The starting design is a nanobody (VHH) that sits against the helices of a DUF3077 domain-containing protein from Pseudomonas. All structures here are computer models, and every binding outcome is a prediction drawn from them, not a measurement.

Target sequence: MTTDHDLKTVGKTLFGRYDAENIPLFSVSAGVSIEEALEHASCLMGCVRELTLVDSMGDEADVRVWSAHYLGEMAKAIIDDVTIGLKHSRTRP

Starting binder: DVQLVESGGGLVQAGGSLRLSCAASGFTYIDLFSYWGRQAPGKGREWVSGIIPANGSTAYASSVKGRFTISRDNAKNTLYLQMNNLKPEDTALYYCVKYVAIRDPVTGRLQQGVYWGQGTQVTVSS

Predicted starting complex, target first:
Amino acid sequence: MTTDHDLKTVGKTLFGRYDAENIPLFSVSAGVSIEEALEHASCLMGCVRELTLVDSMGDEADVRVWSAHYLGEMAKAIIDDVTIGLKHSRTRP
Amino acid sequence: DVQLVESGGGLVQAGGSLRLSCAASGFTYIDLFSYWGRQAPGKGREWVSGIIPANGSTAYASSVKGRFTISRDNAKNTLYLQMNNLKPEDTALYYCVKYVAIRDPVTGRLQQGVYWGQGTQVTVSS
């Protein structure tokens, strides 16, 4: 139906639940091409890979884990949103 | 050419304050994660403070928590470290590190990058 160039993020993925009430603070933006969205996710995971390198300095471990958690959360949210959009494209009339 | 330049270091007496700046040259990038590190003479590197611009989260090493504040000014493309109540053990070369997404001008694709500054010396006398 939709060509790969027309597929977009749907903006239905919420994340950023950081307090006891578990209310998400952020969402994936709708309308971003899946190619560009996945490039963003790839950059985020590239940073996560570098930040979690085992041979990094030990005194930096806490900030590396802390940063990798949030960058990974953002990358996962993007991928989940793209996946929702892909499933919707299979159900188009 | 991407280069991070720190400034604001110098000699200060114990109990004093300094504000460090880290400026990037005028290119376009998405700042994914930035942090300040430091290295005292003859010692290993240690992290000081980090910030994730997308959610505004900050983290601090226990040795500086309550005394140092990390912040950013997007309009000036500058990372800051406000250092208060400085102690002799804070003496070190302070450097900034940025993890970014930057668009490759040839392919048009976003790719990750890591950039390091040269550092600015902070010396705290007793």

Residues are numbered sequentially along each chain, not by an antibody scheme. The binder's CDR1 lays Ile30, Leu32 and Phe33 on a largely nonpolar surface that includes the target's His40, Cys43, Leu44, Cys47, Leu51 and Trp66. In CDR2, Ile52, Ser57 and Ala59 gather around the target's Trp66, while Asn55 hydrogen-bonds to its Tyr18. CDR3 places Tyr99, Ala101, Leu110 and Gln112 along the target helix running from Glu36 to Leu51, where the binder's Arg103 and Arg109 form salt bridges with Glu36 and Glu39. Framework residue Trp47 rests on the target's Glu60 and Val63. This design is the first lead, and each mutant is made from the current lead and compared with it.

## Mutant 1

Will the target be bound less tightly after N55L+R109G+L110V?

Result: Yes, far less tightly in the prediction, which finds no reliable pose. The mutations remove the side chains that bond to the target's Tyr18, pair with its Glu39 and lean on its His40. Their separate effects cannot be told apart.

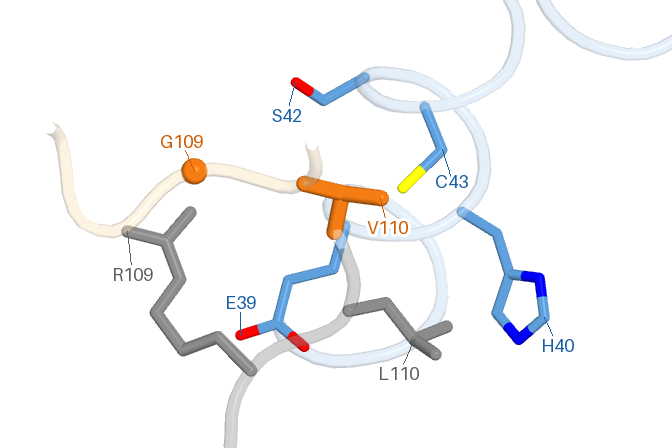
L110V and R109G on the earlier design's pose near the target's Glu39, His40 and Cys43, with old side chains gray, new ones orange and target residues blue. Only one of the repeated predictions is pictured each time, with dashes for its possible hydrogen bonds; the text follows the consensus of the predictions, so the two can differ.

## Mutant 2

If L110Y were made, would binding to the target suffer?

Result: Yes, predicted binding would suffer badly, with no dependable placement for the binder. Leu110 rests on the target's His40 while its backbone hydrogen-bonds to Glu39. A larger aromatic ring may not fit this arrangement of CDR3.

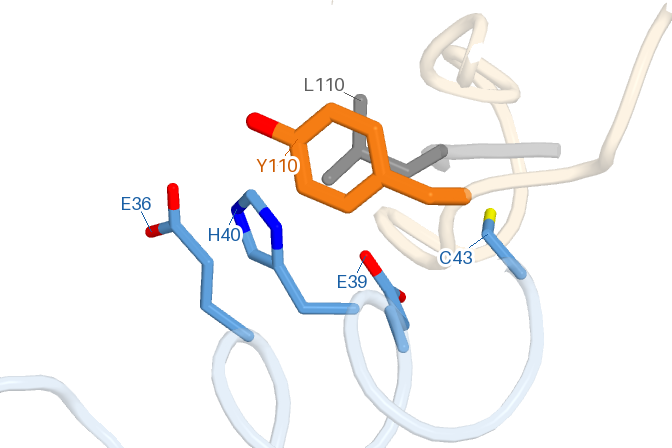
L110Y on the earlier design's pose, beside the target's Glu36, Glu39, His40 and Cys43.

## Mutant 3

How would binding shift if the binder took on L32G+A59V+L110S?

Result: It is predicted to weaken sharply, and the pose becomes uncertain. Glycine removes the side chain covering the target's Cys43, Leu44 and Cys47, valine adds bulk where Ala59 meets its Trp66, and serine puts a small polar group where leucine meets its His40. Any of these could contribute.

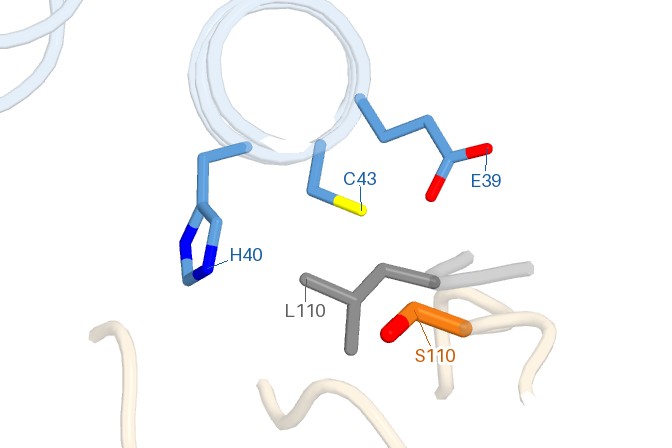
L110S on the earlier design's pose, with the target's Glu39, His40 and Cys43.

## Mutant 4

Might the I30N variant be expected to bind the target more poorly?

Result: Yes, poorer binding is expected. Ile30 in CDR1 lies against the target's His40, which asparagine only grazes. CDR2 picks up contacts with the target's Leu71 and Met74, but the binder's Arg109 no longer packs against Glu39. A nonpolar side chain seems to cover the histidine ring better than an amide.

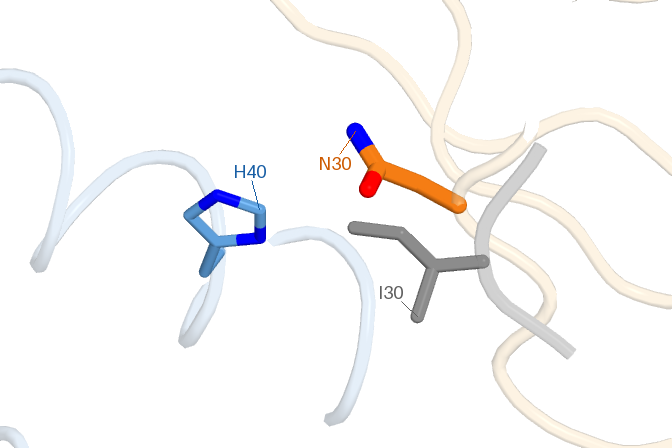
I30N beside the target's His40.

## Mutant 5

Is the Y99E variant worse at binding the target than the current lead?

Result: Yes, it is predicted to be worse. Tyr99 spans the target's Cys47, Glu50 and Leu51. Glutamate loses Leu51 and brings a negative charge close to Glu50, so repulsion and reduced nonpolar cover probably both count. The binder's Phe33 and Ile52 also slip off the target's Trp66.

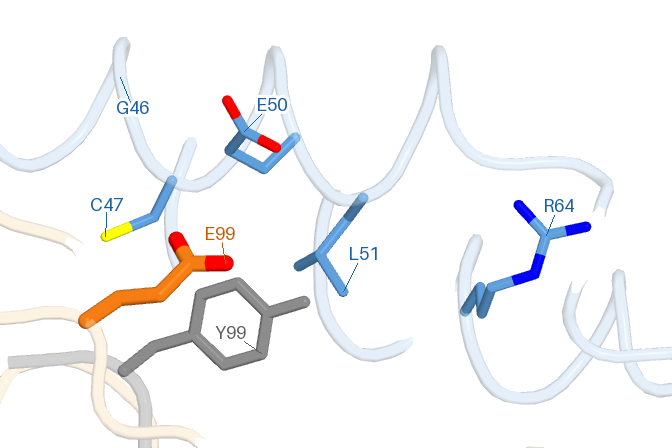
Y99E among the target's Cys47, Glu50, Leu51 and Arg64.

## Mutant 6

How does T58V alter the way the binder recognises the target?

Result: Predicted recognition is essentially unchanged. Threonine and valine are similar in shape, and both merely brush the target's Trp66, so this CDR2 hydroxyl appears dispensable. The mutation is not kept.

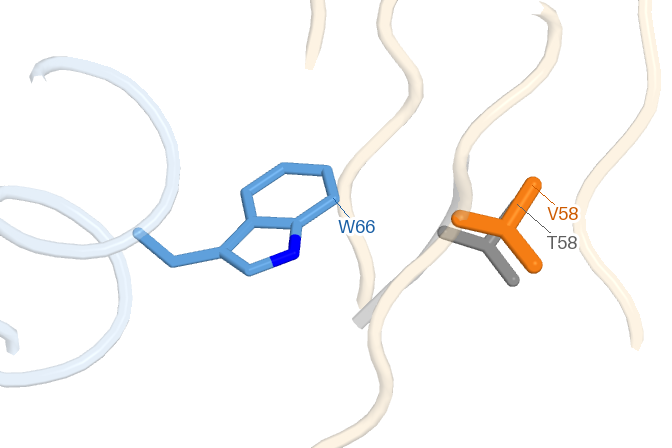
T58V near the target's Trp66.

## Mutant 7

Will the target be bound less tightly after G50M?

Result: Yes, less tightly according to the model. Gly50 in CDR2 hardly meets the target, whereas methionine reaches its Val63, Ser67 and Tyr70. However, the binder's Phe33, Ile52 and Ala59 all lose their hold on the target's Trp66. The glycine probably leaves room for that ring, and filling the space seems to cost more than it gains.

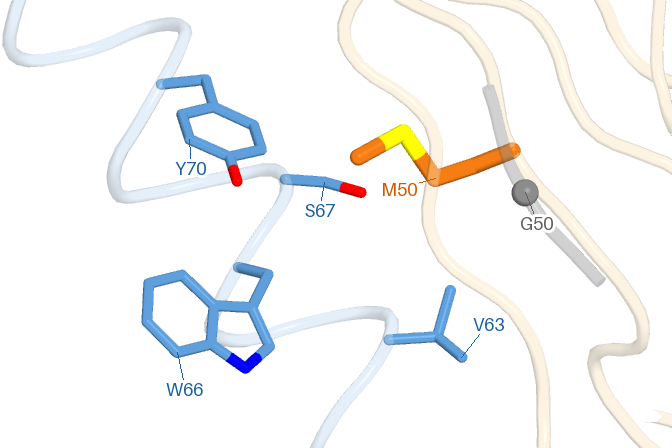
G50M with the target's Val63, Trp66, Ser67 and Tyr70.

## Mutant 8

If I51V were made, would binding to the target suffer?

Result: No, it is expected to hold steady. Either side chain at this CDR2 position has only glancing contact with the target's Trp66, so trimming a methyl group changes little. The current lead keeps isoleucine.

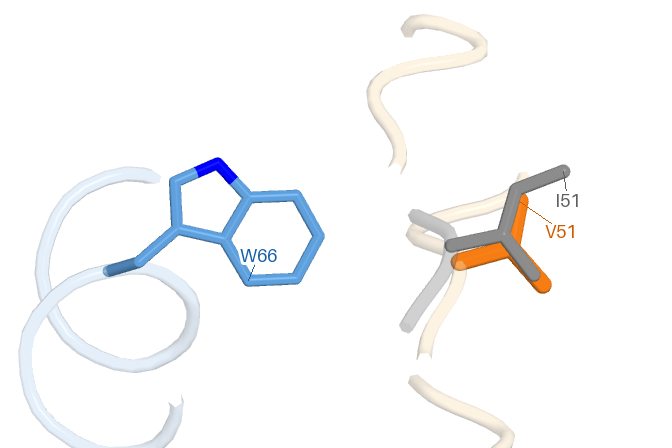
I51V near the target's Trp66.

## Mutant 9

How would binding shift if the binder took on N55D?

Result: It would likely weaken, by the prediction. Aspartate stays against the target's Phe26 but loses the hydrogen bond to Tyr18. It also brings a charge to an aromatic patch, where shedding its water is probably costly.

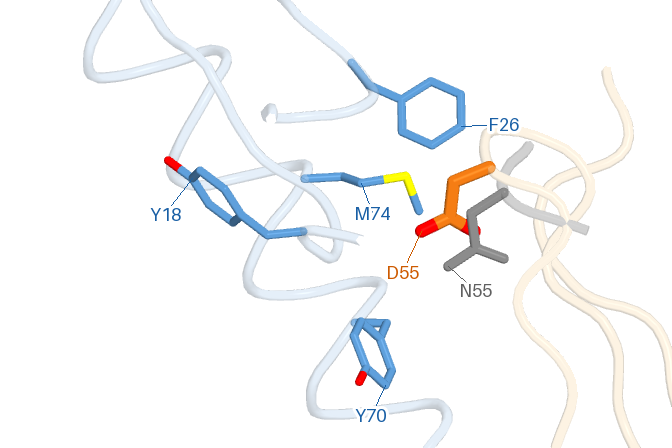
N55D among the target's Tyr18, Phe26, Tyr70 and Met74.

## Mutant 10

Might the L32P+N55R+Q111N variant be expected to bind more poorly?

Result: Yes, much poorer binding is expected, and no convincing pose emerges. Proline constrains CDR1 and removes the leucine lying on the target's Cys43, Leu44 and Cys47. Arginine adds a long, charged side chain at the position facing its Phe26, while the binder's Gln111 has little contact to lose. The first two mutations are plausible causes, though neither is isolated.

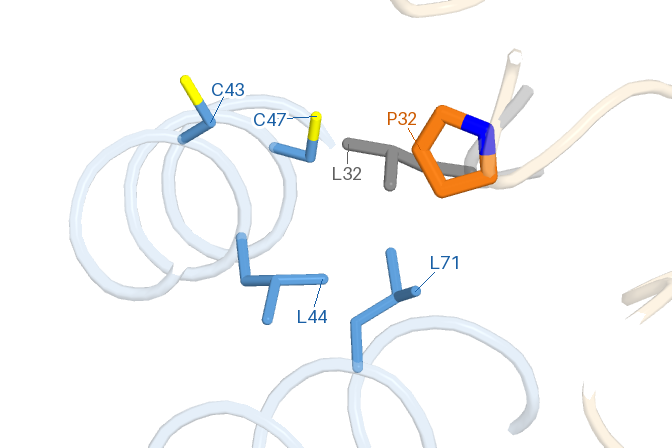
L32P on the earlier design's pose, with the target's Cys43, Leu44, Cys47 and Leu71.

## Mutant 11

Is the Y99V+R103H+Q112L variant worse at binding than the current lead?

Result: Yes, it is computed to be worse, and it docks differently. Val99 leaves the tyrosine's site and only skims the target's Met74, His103 loses the salt bridge to its Glu36, and Leu112 lands on its Phe15 instead of Cys43 and Gly46. With CDR3 relocated, this says little about any single mutation.

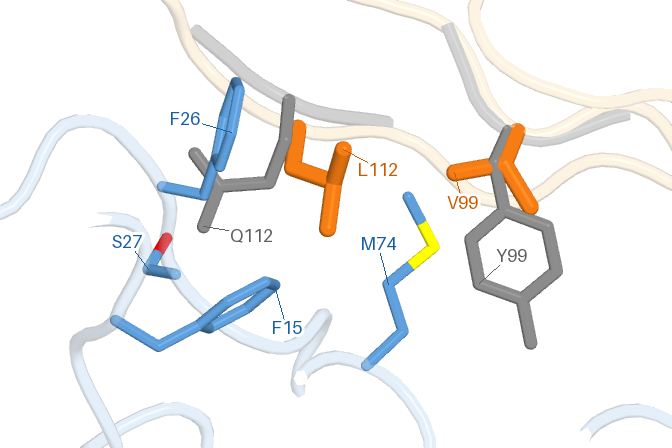
Q112L and Y99V, with the old binder laid onto the new pose, near the target's Phe15, Phe26 and Met74.

## Mutant 12

How does L110A alter the way the binder recognises the target?

Result: Predicted recognition worsens greatly, leaving no trustworthy pose. Alanine could in principle keep a backbone hydrogen bond to the target's Glu39, but it lacks leucine's reach toward His40. This lead appears to depend on the leucine side chain to seat CDR3.

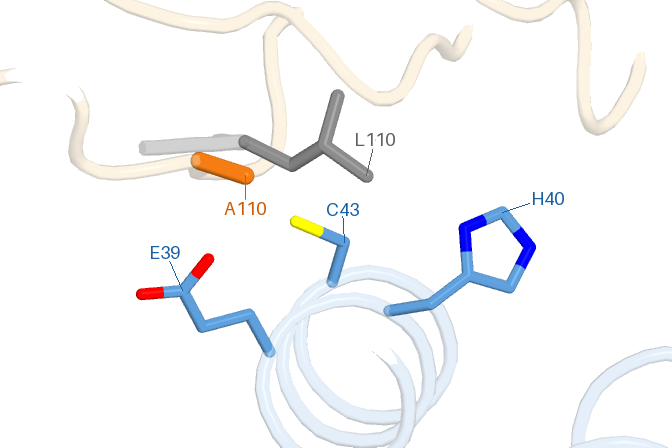
L110A with the target's Glu39, His40 and Cys43.

## Mutant 13

Will the target be bound less tightly after Y99K?

Result: Yes, far less tightly in the model, which cannot place the binder with confidence. Lysine might seem a good partner for the target's Glu50, yet both charges tried here fare worse than tyrosine. The ring's broad cover of the target's Cys47 and Leu51 probably matters more than charge pairing.

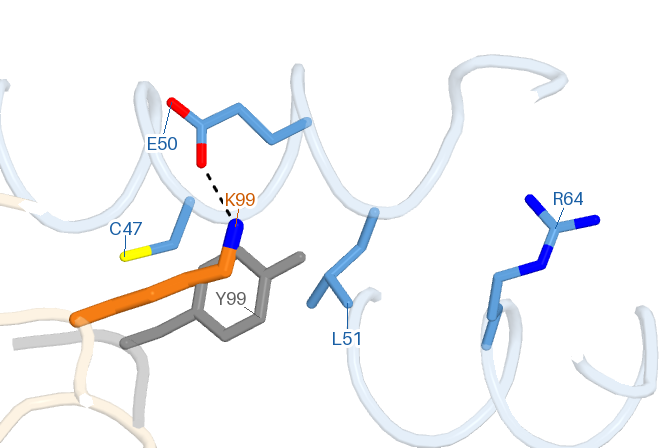
Y99K with the target's Cys47, Glu50, Leu51 and Arg64.

## Mutant 14

If N55I+S57F+V114T were made, would binding to the target suffer?

Result: No, it is predicted to hold about steady, although the pose shifts. Ile55 moves to the target's Ser67 and Leu71, Phe57 lies on its Ser67 and Tyr70 instead of Trp66, and Thr114 hydrogen-bonds to its Glu50. Meanwhile the binder's Leu32 leaves Leu44, and its Phe33 leaves Trp66 and Ser67. Gains and losses seem to cancel, and the current lead stays.

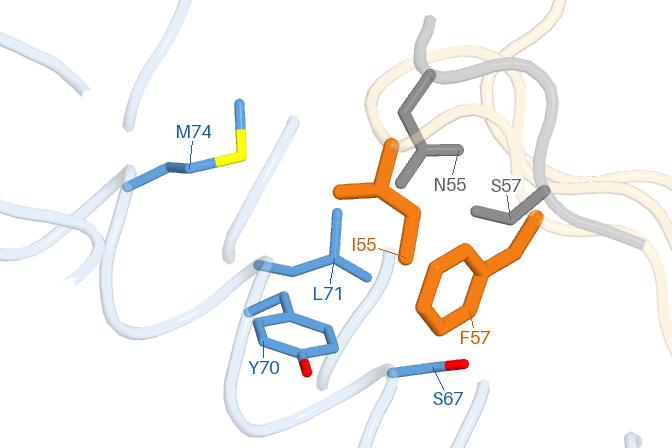
N55I and S57F, with the old binder laid onto the new pose, near the target's Ser67, Tyr70, Leu71 and Met74.

## Mutant 15

How would binding shift if the binder took on N55I alone?

Result: It is predicted to strengthen. Isoleucine gives up the hydrogen bond to the target's Tyr18 but nestles among its Phe26, Tyr70 and Met74, while the binder's Phe33 and Ile52 gain contact with Leu71. This greasy patch apparently rewards nonpolar packing over a polar bond, which also fits the decline with aspartate. N55I is carried forward into the current lead.

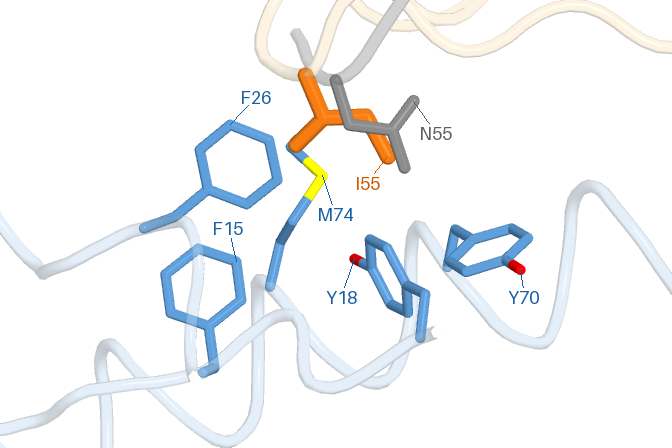
N55I among the target's Phe15, Tyr18, Phe26, Tyr70 and Met74.

## Mutant 16

Might the Q112L variant be expected to bind more poorly?

Result: No; it should bind better, by the prediction. Leucine keeps glutamine's contacts with the target's Cys43 and Gly46 and extends to Cys47. Glycine leaves a shallow spot on a helix, and a nonpolar side chain probably suits this one better than an amide. The binder's Arg109 also gains a salt bridge to Glu35, while its Arg103 loses one to Glu39. Q112L joins N55I in the current lead.

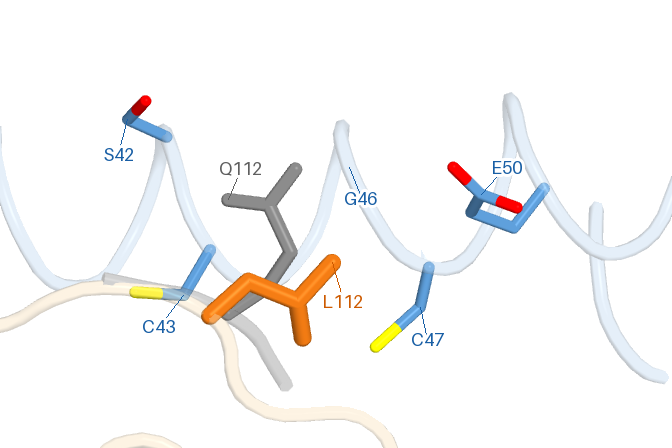
Q112L against the target's Cys43, Gly46, Cys47 and Glu50.

## Mutant 17

Is the D104S variant worse at binding than the current lead?

Result: No, the two are predicted to be about equivalent. Neither residue at this CDR3 position makes lasting contact with the target. The binder's Arg109 loses the target's Glu35 and its Leu112 loses Cys43, with little apparent cost. The mutation is not kept.

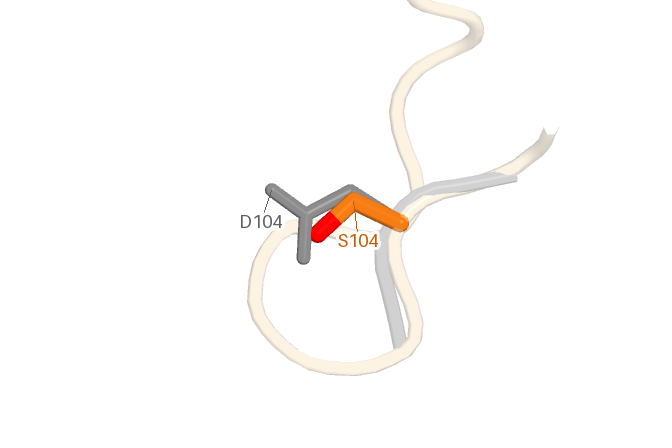
D104S, with no target residue close enough to be drawn.

## Mutant 18

How does S57Y+A101I+V114K alter the way the binder recognises the target?

Result: Predicted recognition improves. Tyr57 trades serine's hydrogen bond to the target's Trp66 for one to the backbone of Asp62, and lays its ring against Trp66, Ser67 and Tyr70. Ile101 keeps the target's Cys43 and adds His40. Lys114 forms a salt bridge with the target's Glu50, where valine had no lasting contact. The binder's Phe33 and Ile52 lose Trp66. Each mutation looks useful, but none can be credited alone, and all three enter the current lead.

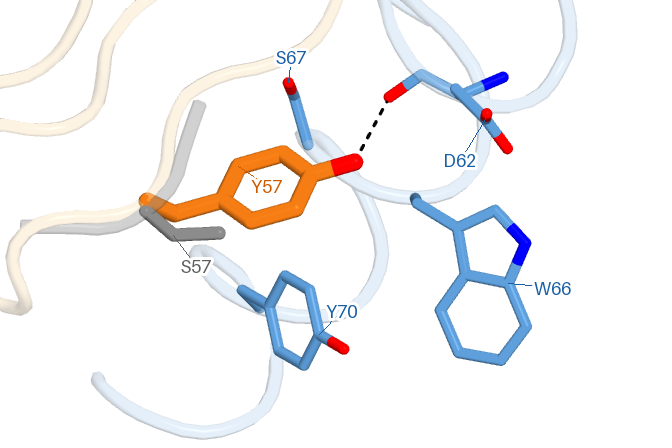
S57Y with the target's Asp62, Trp66, Ser67 and Tyr70.

## Mutant 19

Will the target be bound less tightly after L110A in the current lead?

Result: No, about equally tightly in the prediction. Alanine still touches the target's Glu39, though the backbone hydrogen bond is lost, and the binder's Arg103 switches from Glu36 to Glu39. The same mutation is very damaging in the starting design, so the contacts added since may make the leucine less necessary. Leu110 is retained.

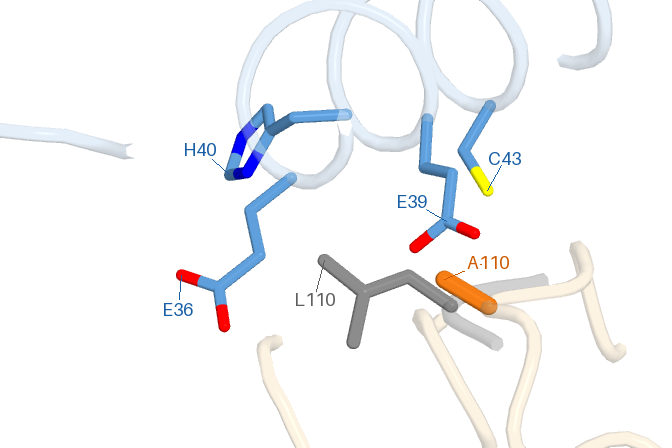
L110A beside the target's Glu36, Glu39, His40 and Cys43.

## What this target wants

The best design overall is mutant 18, carrying N55I+S57Y+A101I+Q112L+V114K. It is predicted to bind far better than the start, with a confidently modelled interface.

Final binder: DVQLVESGGGLVQAGGSLRLSCAASGFTYIDLFSYWGRQAPGKGREWVSGIIPAIGYTAYASSVKGRFTISRDNAKNTLYLQMNNLKPEDTALYYCVKYVIIRDPVTGRLQLGKYWGQGTQVTVSS

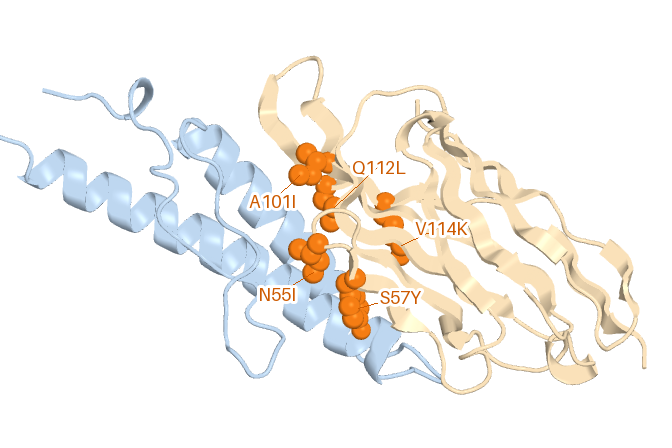
The whole final complex, with the target pale blue, the binder pale orange and side chains that differ from the start as orange spheres.

The predictions favor a broad nonpolar core. The binder's Leu32, Phe33, Trp47 and Ile52 cover target helix surface that includes Cys43, Leu44, Cys47, Leu51, Val63 and Leu71, and Tyr99 supplies a ring against Cys47 and Glu50. The clearest gains come from replacing amides with branched nonpolar side chains: Ile55 by the target's Phe26 and Tyr70, and Leu112 over its Cys43 and Gly46.

Around that core, the models favor positive charges facing the target's acidic residues, with the binder's Arg103 at Glu36, Lys114 at Glu50 and framework Lys65 at Asp62. Tyr57 on the target's Trp66 and Tyr70, and Ile101 on its His40 and Cys43, fit well too, although they and Lys114 are supported only as a group.

The predictions argue against either charge at binder position 99, aspartate at 55, asparagine at 30 and methionine's bulk at 50. Leucine is the safest choice at 110, since alanine is tolerated only in the improved interface. Positions 51, 58 and 104 accept the modest changes tried, with no predicted gain.